Design review of a nanobody against a rhodanese domain-containing protein

The target was a rhodanese domain-containing protein from Erysipelotrichaceae.

Target sequence: MDNTYKTYDTDKLVEQAQRAGTPIVDVRPKEMYAEGHIPGAVNIPLADMETADVKPGSVLYCMTGYHAGLAEEVLHKRGIRATDIGGMDFYHGPVEK

Starting nanobody, numbered sequentially along the chain: EVQLVESGGGVVQPGGSLRLSCAASGFTFDKYMMAWYRQAAGIERELIASIDDSGKKKYVDSVKGRFTISRDNSENTMYLQMNSLRAEDTGLYYCARLDEDDPDKYYWGQGTLVTVSS

Co-folded model of the target and the binder:
């Protein structure tokens, strides 16, 4: 049995974050964010995660969850609580430009 | 040339099982994140499962406990074991080689059809 897996209900987690006012962070490159992102998300690319001012409790997403998981790890090493909630490929809700 | 060829689709009853295969060629298979996407009629292609170069697996929640993605790097092949199939699992299943920085550089197979019908 493989014990190294993660499952995403990105739609539900985005809805919960929007309702609660939880910060939603898009960790994709600036260009991808500009082409379309989850409503209310701010863009803080993975490359900036060592120094960026990320609010504790933020939820993180990318395309597939891969870069969001890396960002989560970087933030956790900095003592900042954040949660990888997947990515656009798991997301079926509205998209904002 | 990058090629991805899916196989293993078919018609099954609800509760049944299928195993999909994706034969890969034309690139260094063990260096890439690979994935299965599903496209149901009238719906955009959705990510079902991915497996990265270290073997870490990710799934959409709706297939949790029913689907298992795996890879055999010595055979350049990725698999999707699908158990406890439901009518909503019906769709065209695509193998993909992902590029985390640029979705325009994804490579896609032609897809293999899975129909779950009584």
């Amino acid at each position: 049995m493989d014990n190294t897996y993660k499952t995403y209900d990105t739609d539900k987690l985005v809805e919960q974050a929007q309702r609660a006012g939880t910060p939603i962070v898009d960790v994709r490159p600036k260009e991808m964010y500009a082409e379309g992102h989850i409503p209310g998300a701010v863009n803080i690319p993975l490359a900036d995660m060592e120094t960026a001012d990320v609010k504790p409790g933020s939820v993180l997403y990318c395309m597939t969850g891969y870069h969001a998981g890396l960002a989560e790890e970087v933030l956790h090493k900095r003592g900042i609580r954040a949660t990888d909630i997947g990515g656009m490929d798991f997301y079926h809700g509205p998209v904002e430009k | 040339e990058v090629q991805l060829v899916e196989s293993g689709g078919g018609v099954v009853q609800p509760g049944g099982s299928l195993r999909l295969s994706c034969a890969a060629s034309g690139f260094t298979f063990d260096k890439y994140m690979m994935a299965w996407y599903r496209q149901a009629a009238g719906i955009e292609r959705e990510l079902i499962a991915s497996i990265d170069d270290s073997g870490k697996k990710k799934y959409v929640d709706s297939v949790k406990g029913r689907f298992t993605i795996s890879r055999d790097n010595s055979e350049n092949t990725m698999y999707l074991q699908m158990n406890s199939l439901r009518a909503e699992d019906t769709g065209l299943y695509y193998c993909a080689r992902l590029d985390e920085d640029d979705p325009d550089k994804y490579y896609w197979g032609q897809g293999t059809l899975v129909t779950v019908s009584s």

All structures and outcomes here were computed, and none was confirmed by experiment.

The first round made the swap p.Lys58Arg in the binder's CDR2, and predicted binding was far better than at the start. Both side chains hydrogen-bonded to target Tyr8 and lay against Tyr8 and Gly65. Arginine gave up a salt bridge to target Asp84 and a hydrogen bond to the Gly65 backbone, but reached target Tyr66, while binder Lys56 settled against target Tyr5 and Lys6. The broad, flat guanidinium group may suit this aromatic patch better than lysine's amine. This variant became the working design.

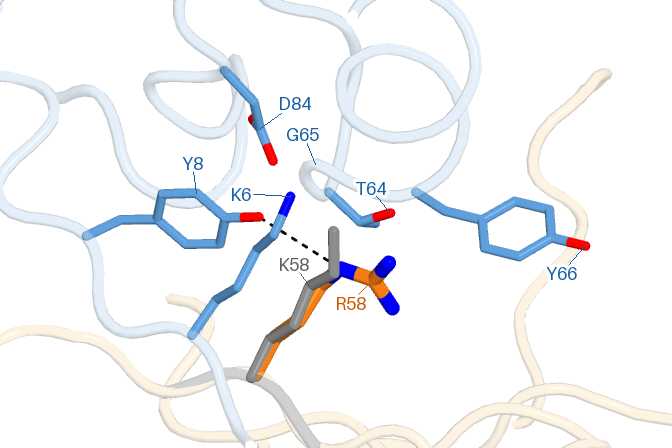
The p.Lys58Arg swap, with the old side chain in gray, the new one in orange and target residues including Tyr8, Tyr66 and Asp84 in blue. These views use one predicted model apiece and draw its polar contacts as dashes; a bond that most other predictions lack is treated as absent in the text.

With p.Tyr59Trp, also in CDR2, modelled engagement of the target waned sharply. Tryptophan kept tyrosine's packing against target Tyr5 and Thr7 and its backbone hydrogen bonds with Lys6 and Tyr8. Binder Lys56 lost its new contacts, but little else explained so large a drop.

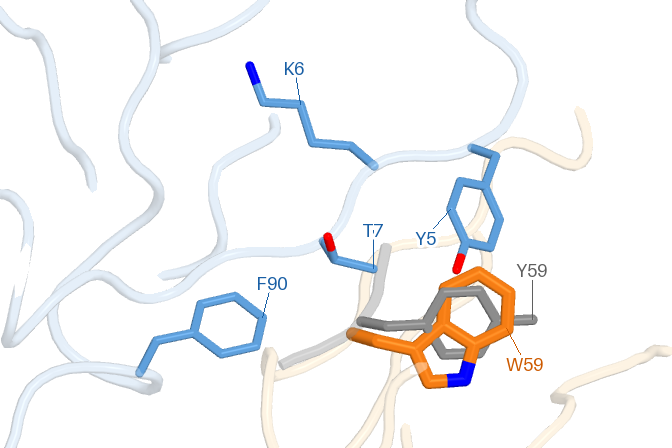
The p.Tyr59Trp swap beside target Tyr5, Lys6 and Thr7.

The p.Glu100Leu variant, altered in CDR3, showed greatly reduced predicted binding. Glutamate had rested against target Tyr66 and His67, whereas leucine touched only Tyr66. The histidine's surroundings probably favor a polar or acidic partner over a hydrocarbon.

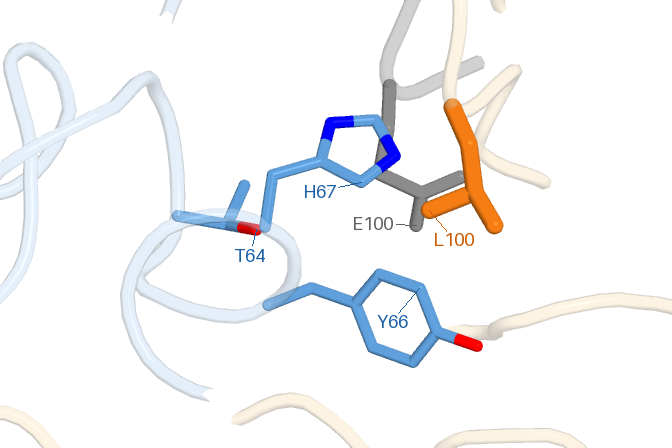
The p.Glu100Leu swap beside target Thr64, Tyr66 and His67.

After p.Asp30Ser/p.Ser54Asn, in CDR1 and CDR2, computed binding was on par with that of the working design. Neither position had a lasting contact with the target before or after, and the swaps were not kept.

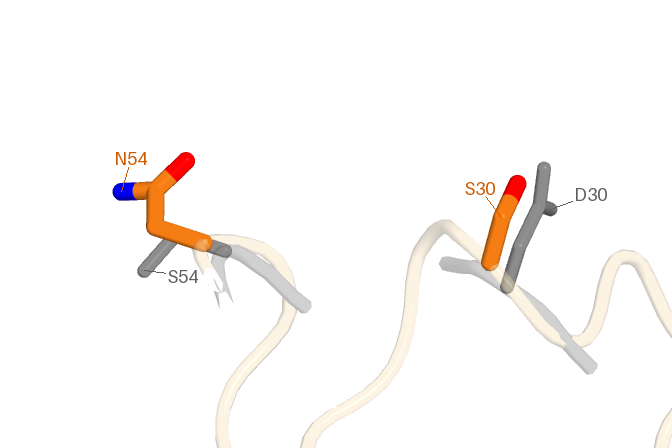
The p.Asp30Ser/p.Ser54Asn swaps, with no target residue near enough to draw.

The next round paired p.Leu98Tyr/p.Glu100Gln in CDR3, and predicted engagement fell steeply. Binder Leu98 had only grazed target Thr64, while Glu100 had met target Tyr66 and His67. The variant could not be placed reliably on the target, so the added bulk, the lost charge or both may have been responsible.

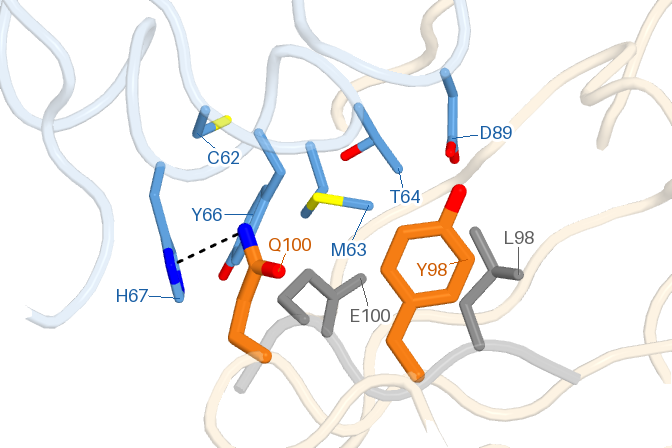
The p.Leu98Tyr/p.Glu100Gln swaps near target Thr64, Tyr66 and His67.

The p.Glu100Asp variant showed reduced binding in the prediction. Aspartate kept the packing against target Tyr66 and His67 and added hydrogen bonds to Thr64 and His67, while binder Asp101 gained contacts with target Pro29 and His67. Although binder Lys56 left target Tyr5, the contacts did not readily explain the decline. The penalty was milder than with leucine, suggesting that both charge and length mattered.

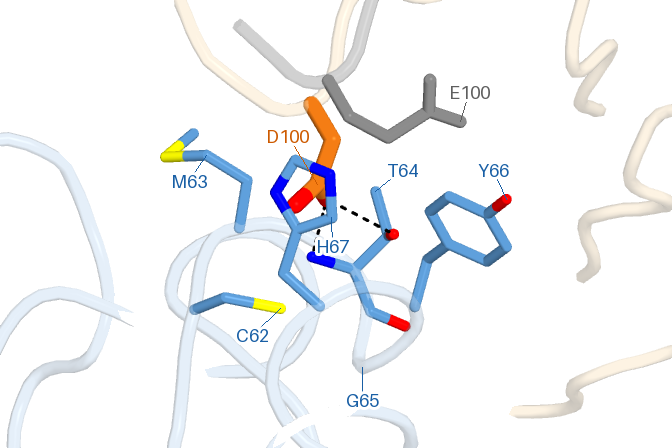
The p.Glu100Asp swap beside the target stretch from Cys62 to His67.

Expected binding after p.Arg58Met/p.Glu100Trp was far worse than that of the working design. Hydrophobic side chains replaced both the arginine bonded to target Tyr8 and the glutamate beside target His67. No dependable arrangement of the complex emerged, and the swaps' effects could not be separated.

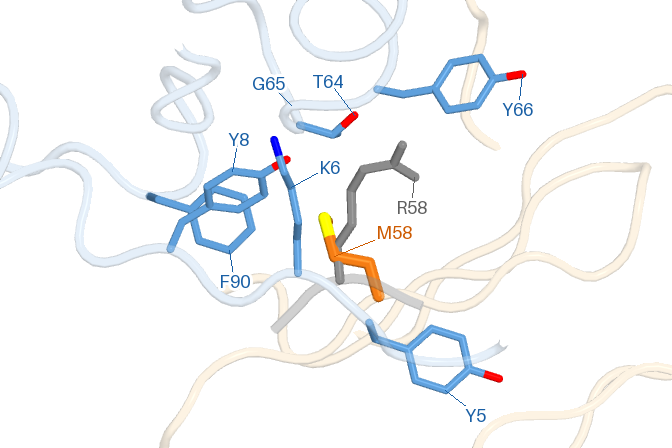
The p.Arg58Met swap near target Tyr8, Gly65 and Tyr66.

With p.Asp99Glu/p.Tyr106Arg in CDR3, predicted engagement intensified. Binder Tyr106 had hydrogen-bonded to target Asp89, and arginine formed a salt bridge there instead. Binder position 99 had no stable target contact in either form, but neighboring Glu100 gained packing against target Cys62 and Met63 and a hydrogen bond to the Met63 backbone. The new charge pair was a plausible cause, though neither swap was tested alone. Both entered the working design.

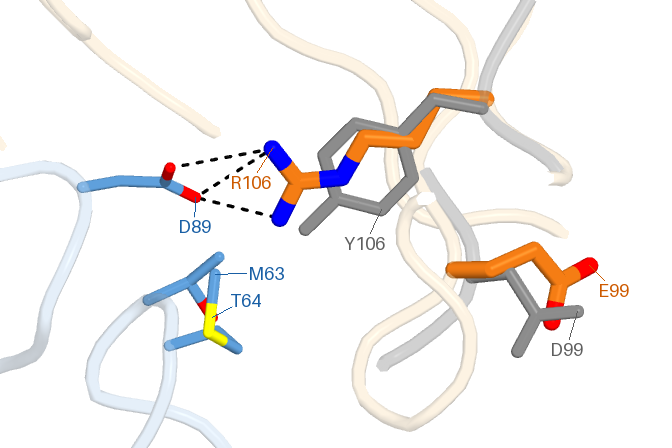
The p.Asp99Glu/p.Tyr106Arg swaps with target Met63, Thr64 and Asp89.

The p.Arg58Asn/p.Arg106Lys variant showed much weaker modelled binding. The arginines had covered target Tyr8, Gly65 and Tyr66 and paired with Asp89, but the variant's placement was too uncertain to read contacts from. Asparagine's shorter reach or lysine's more limited hydrogen bonding could each have contributed.

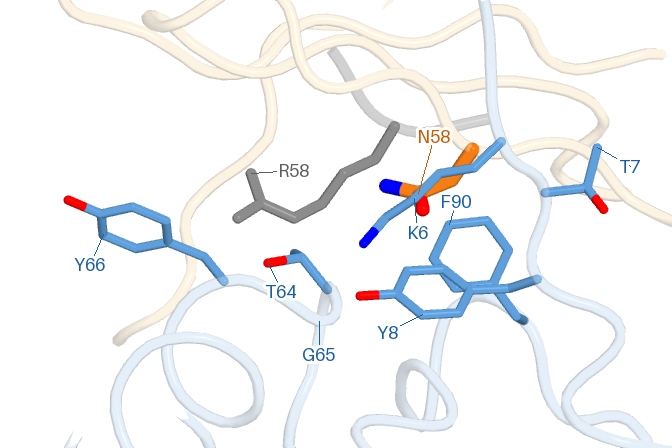
The p.Arg58Asn swap near target Tyr8, Gly65 and Tyr66.

After p.Arg58Lys/p.Leu98Phe, predicted binding was far below that of the working design. The binder shifted, taking position 58 from target Tyr8 and Gly65 to Asn3, Thr4 and Tyr5, though it still touched Tyr66. Binder Phe98 lay against target Thr64 and Tyr66, but framework Tyr37 lost its hydrogen bond to target Asp89, and framework Leu47 left target Thr64 and Asp89. The larger ring may have displaced the binder, although the return to lysine was probably costly in itself.

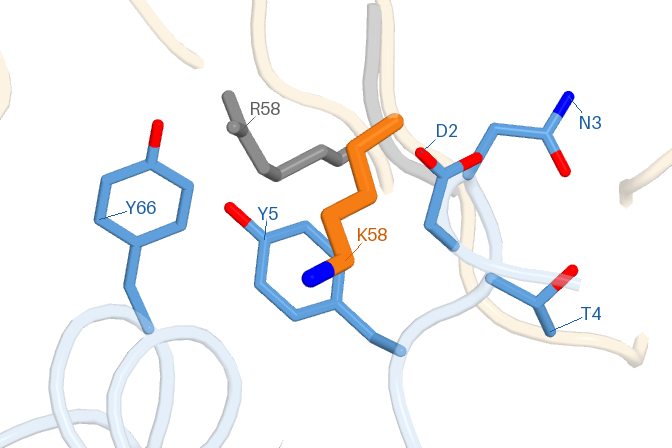
The p.Arg58Lys swap, with the old binder laid onto the new pose, near target Asn3, Thr4, Tyr5 and Tyr66.

Computed engagement by the p.Arg58Lys/p.Asp101Tyr variant dropped heavily. Binder Lys58 recovered its original bonds to target Gly65 and Asp84 but lost Tyr66. In CDR3, Tyr101 kept aspartate's contact with target Pro29 and hydrogen bond to His67, and added packing against Met32 and His67. Given the first round, losing arginine could account for the fall, leaving tyrosine's own effect unknown.

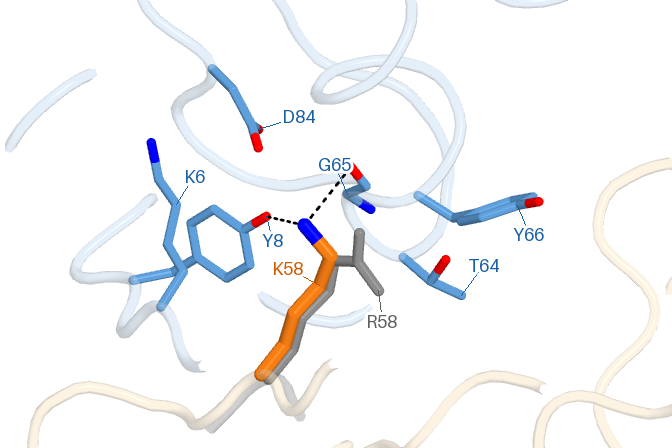
The p.Arg58Lys swap beside target Tyr8, Gly65, Tyr66 and Asp84.

The p.Arg58Pro variant showed a large loss of predicted binding. Proline touched target Tyr8 but no longer reached Gly65 or Tyr66. Binder Lys56 also came away from target Thr4 and Lys6, and binder Lys57 lost its backbone hydrogen bond with Thr4. The short, rigid ring probably both uncovered the aromatic patch and disturbed the adjoining backbone pairing.

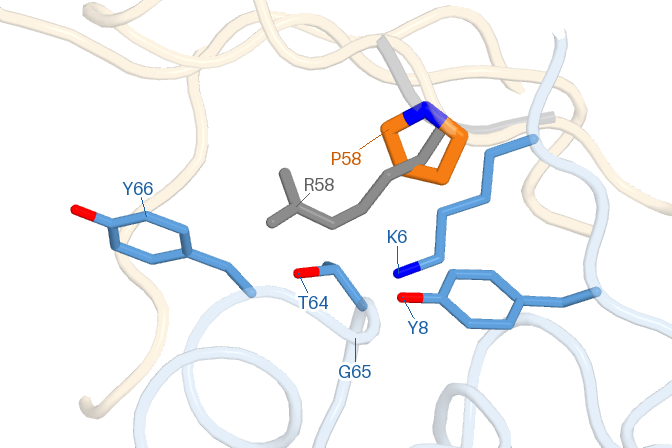
The p.Arg58Pro swap beside target Tyr8, Gly65 and Tyr66.

Modelled binding after p.Lys56Asp/p.Lys57His in CDR2 was worse than that of the working design. Aspartate removed a positive charge close to target Lys6, but traded packing against target Thr4 and Lys6 for glancing contact with Asn3 and Thr4. Histidine preserved the backbone pairing but lost the salt bridge to target Asp2. Either loss may have outweighed the relief from repulsion.

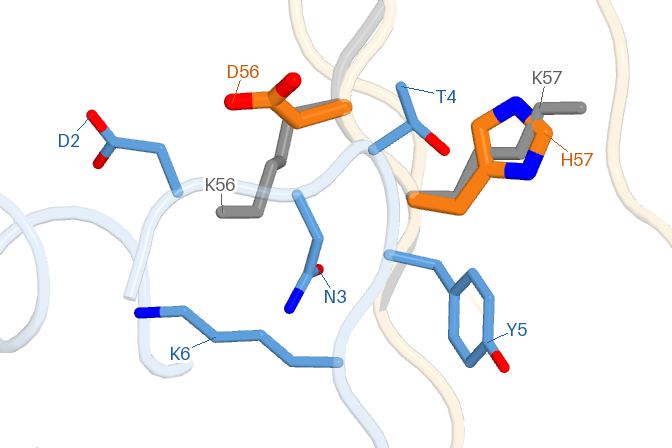
The p.Lys56Asp/p.Lys57His swaps along target Asp2 to Lys6.

When p.Asp30Ser was tried alone, predicted engagement remained essentially unchanged. This CDR1 position again made no consistent contact with the target, and the working design kept aspartate.

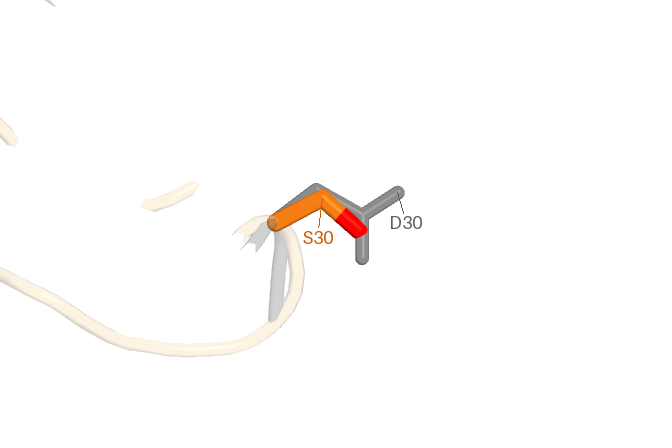
The p.Asp30Ser swap, with no target residue close enough to show.

The p.Glu100Val/p.Asp101Phe variant showed far lower computed binding. Binder Glu100 had been hydrogen-bonding to the backbone of target Met63 and Thr64 and to the Thr64 side chain, and binder Asp101 to target His67. Neither replacement side chain could make such bonds, a likely reason for the loss, although no trustworthy model of the complex was obtained.

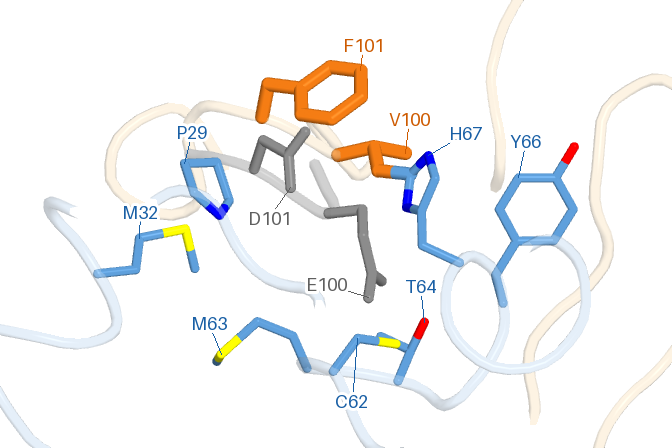
The p.Glu100Val/p.Asp101Phe swaps near target Pro29, Met63, Thr64 and His67.

After p.Met33Leu/p.Asp104Ser, predicted binding was better than that of the working design. In CDR1, leucine lay against target Tyr66 as methionine had, while position 104 in CDR3 held no persistent contact either way. Binder Arg58 regained a hydrogen bond to target Tyr8 that had lapsed in the working design. The benefit may have been indirect and could not be assigned to either swap. Both were kept.

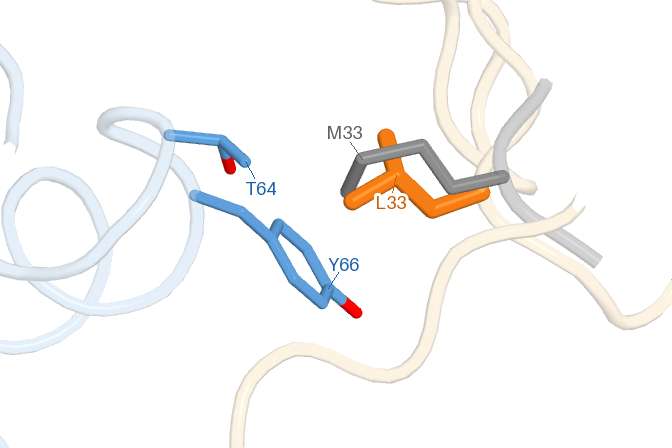
The p.Met33Leu swap beside target Thr64 and Tyr66.

The best design overall carried p.Met33Leu/p.Lys58Arg/p.Asp99Glu/p.Asp104Ser/p.Tyr106Arg. It was predicted to bind far better than the starting nanobody, with a confidently modelled interface.

Final sequence: EVQLVESGGGVVQPGGSLRLSCAASGFTFDKYLMAWYRQAAGIERELIASIDDSGKKRYVDSVKGRFTISRDNSENTMYLQMNSLRAEDTGLYYCARLEEDDPSKRYWGQGTLVTVSS

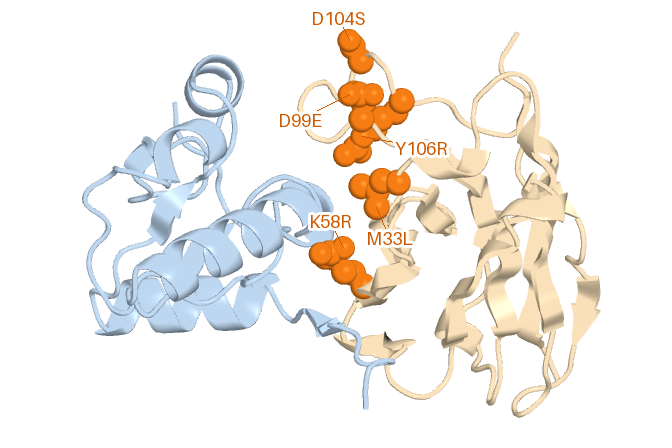
The final complex, with the target in pale blue, the binder in pale orange and side chains that differ from the start as orange spheres.

The predictions most clearly favored arginine at binder position 58, spanning target Tyr8, Gly65 and Tyr66, and glutamate at binder position 100, reaching target Cys62 to Thr64 beside Tyr66 and His67. They preferred tyrosine over tryptophan at binder position 59, where CDR2 paired with the backbone of target Lys6 and Tyr8. Binder Arg106 opposite target Asp89 and binder Leu33 against target Tyr66 were also favored, though only within paired swaps. Framework Tyr37, Leu47 and Val60 together covered target Asp89 and Phe90 and were never varied.

The predictions argued against replacing binder Arg58, even with lysine, and against shortening binder Glu100 or making it hydrophobic. Aromatic residues at binder positions 98 and 101 appeared only alongside other suspect swaps and remained unresolved, while replacing binder Lys56 and Lys57 together was unfavorable. Overall, the models favored intact CDR2 backbone pairing and long, charged side chains able to both pack and hydrogen-bond around the target's Cys62 to His67 segment.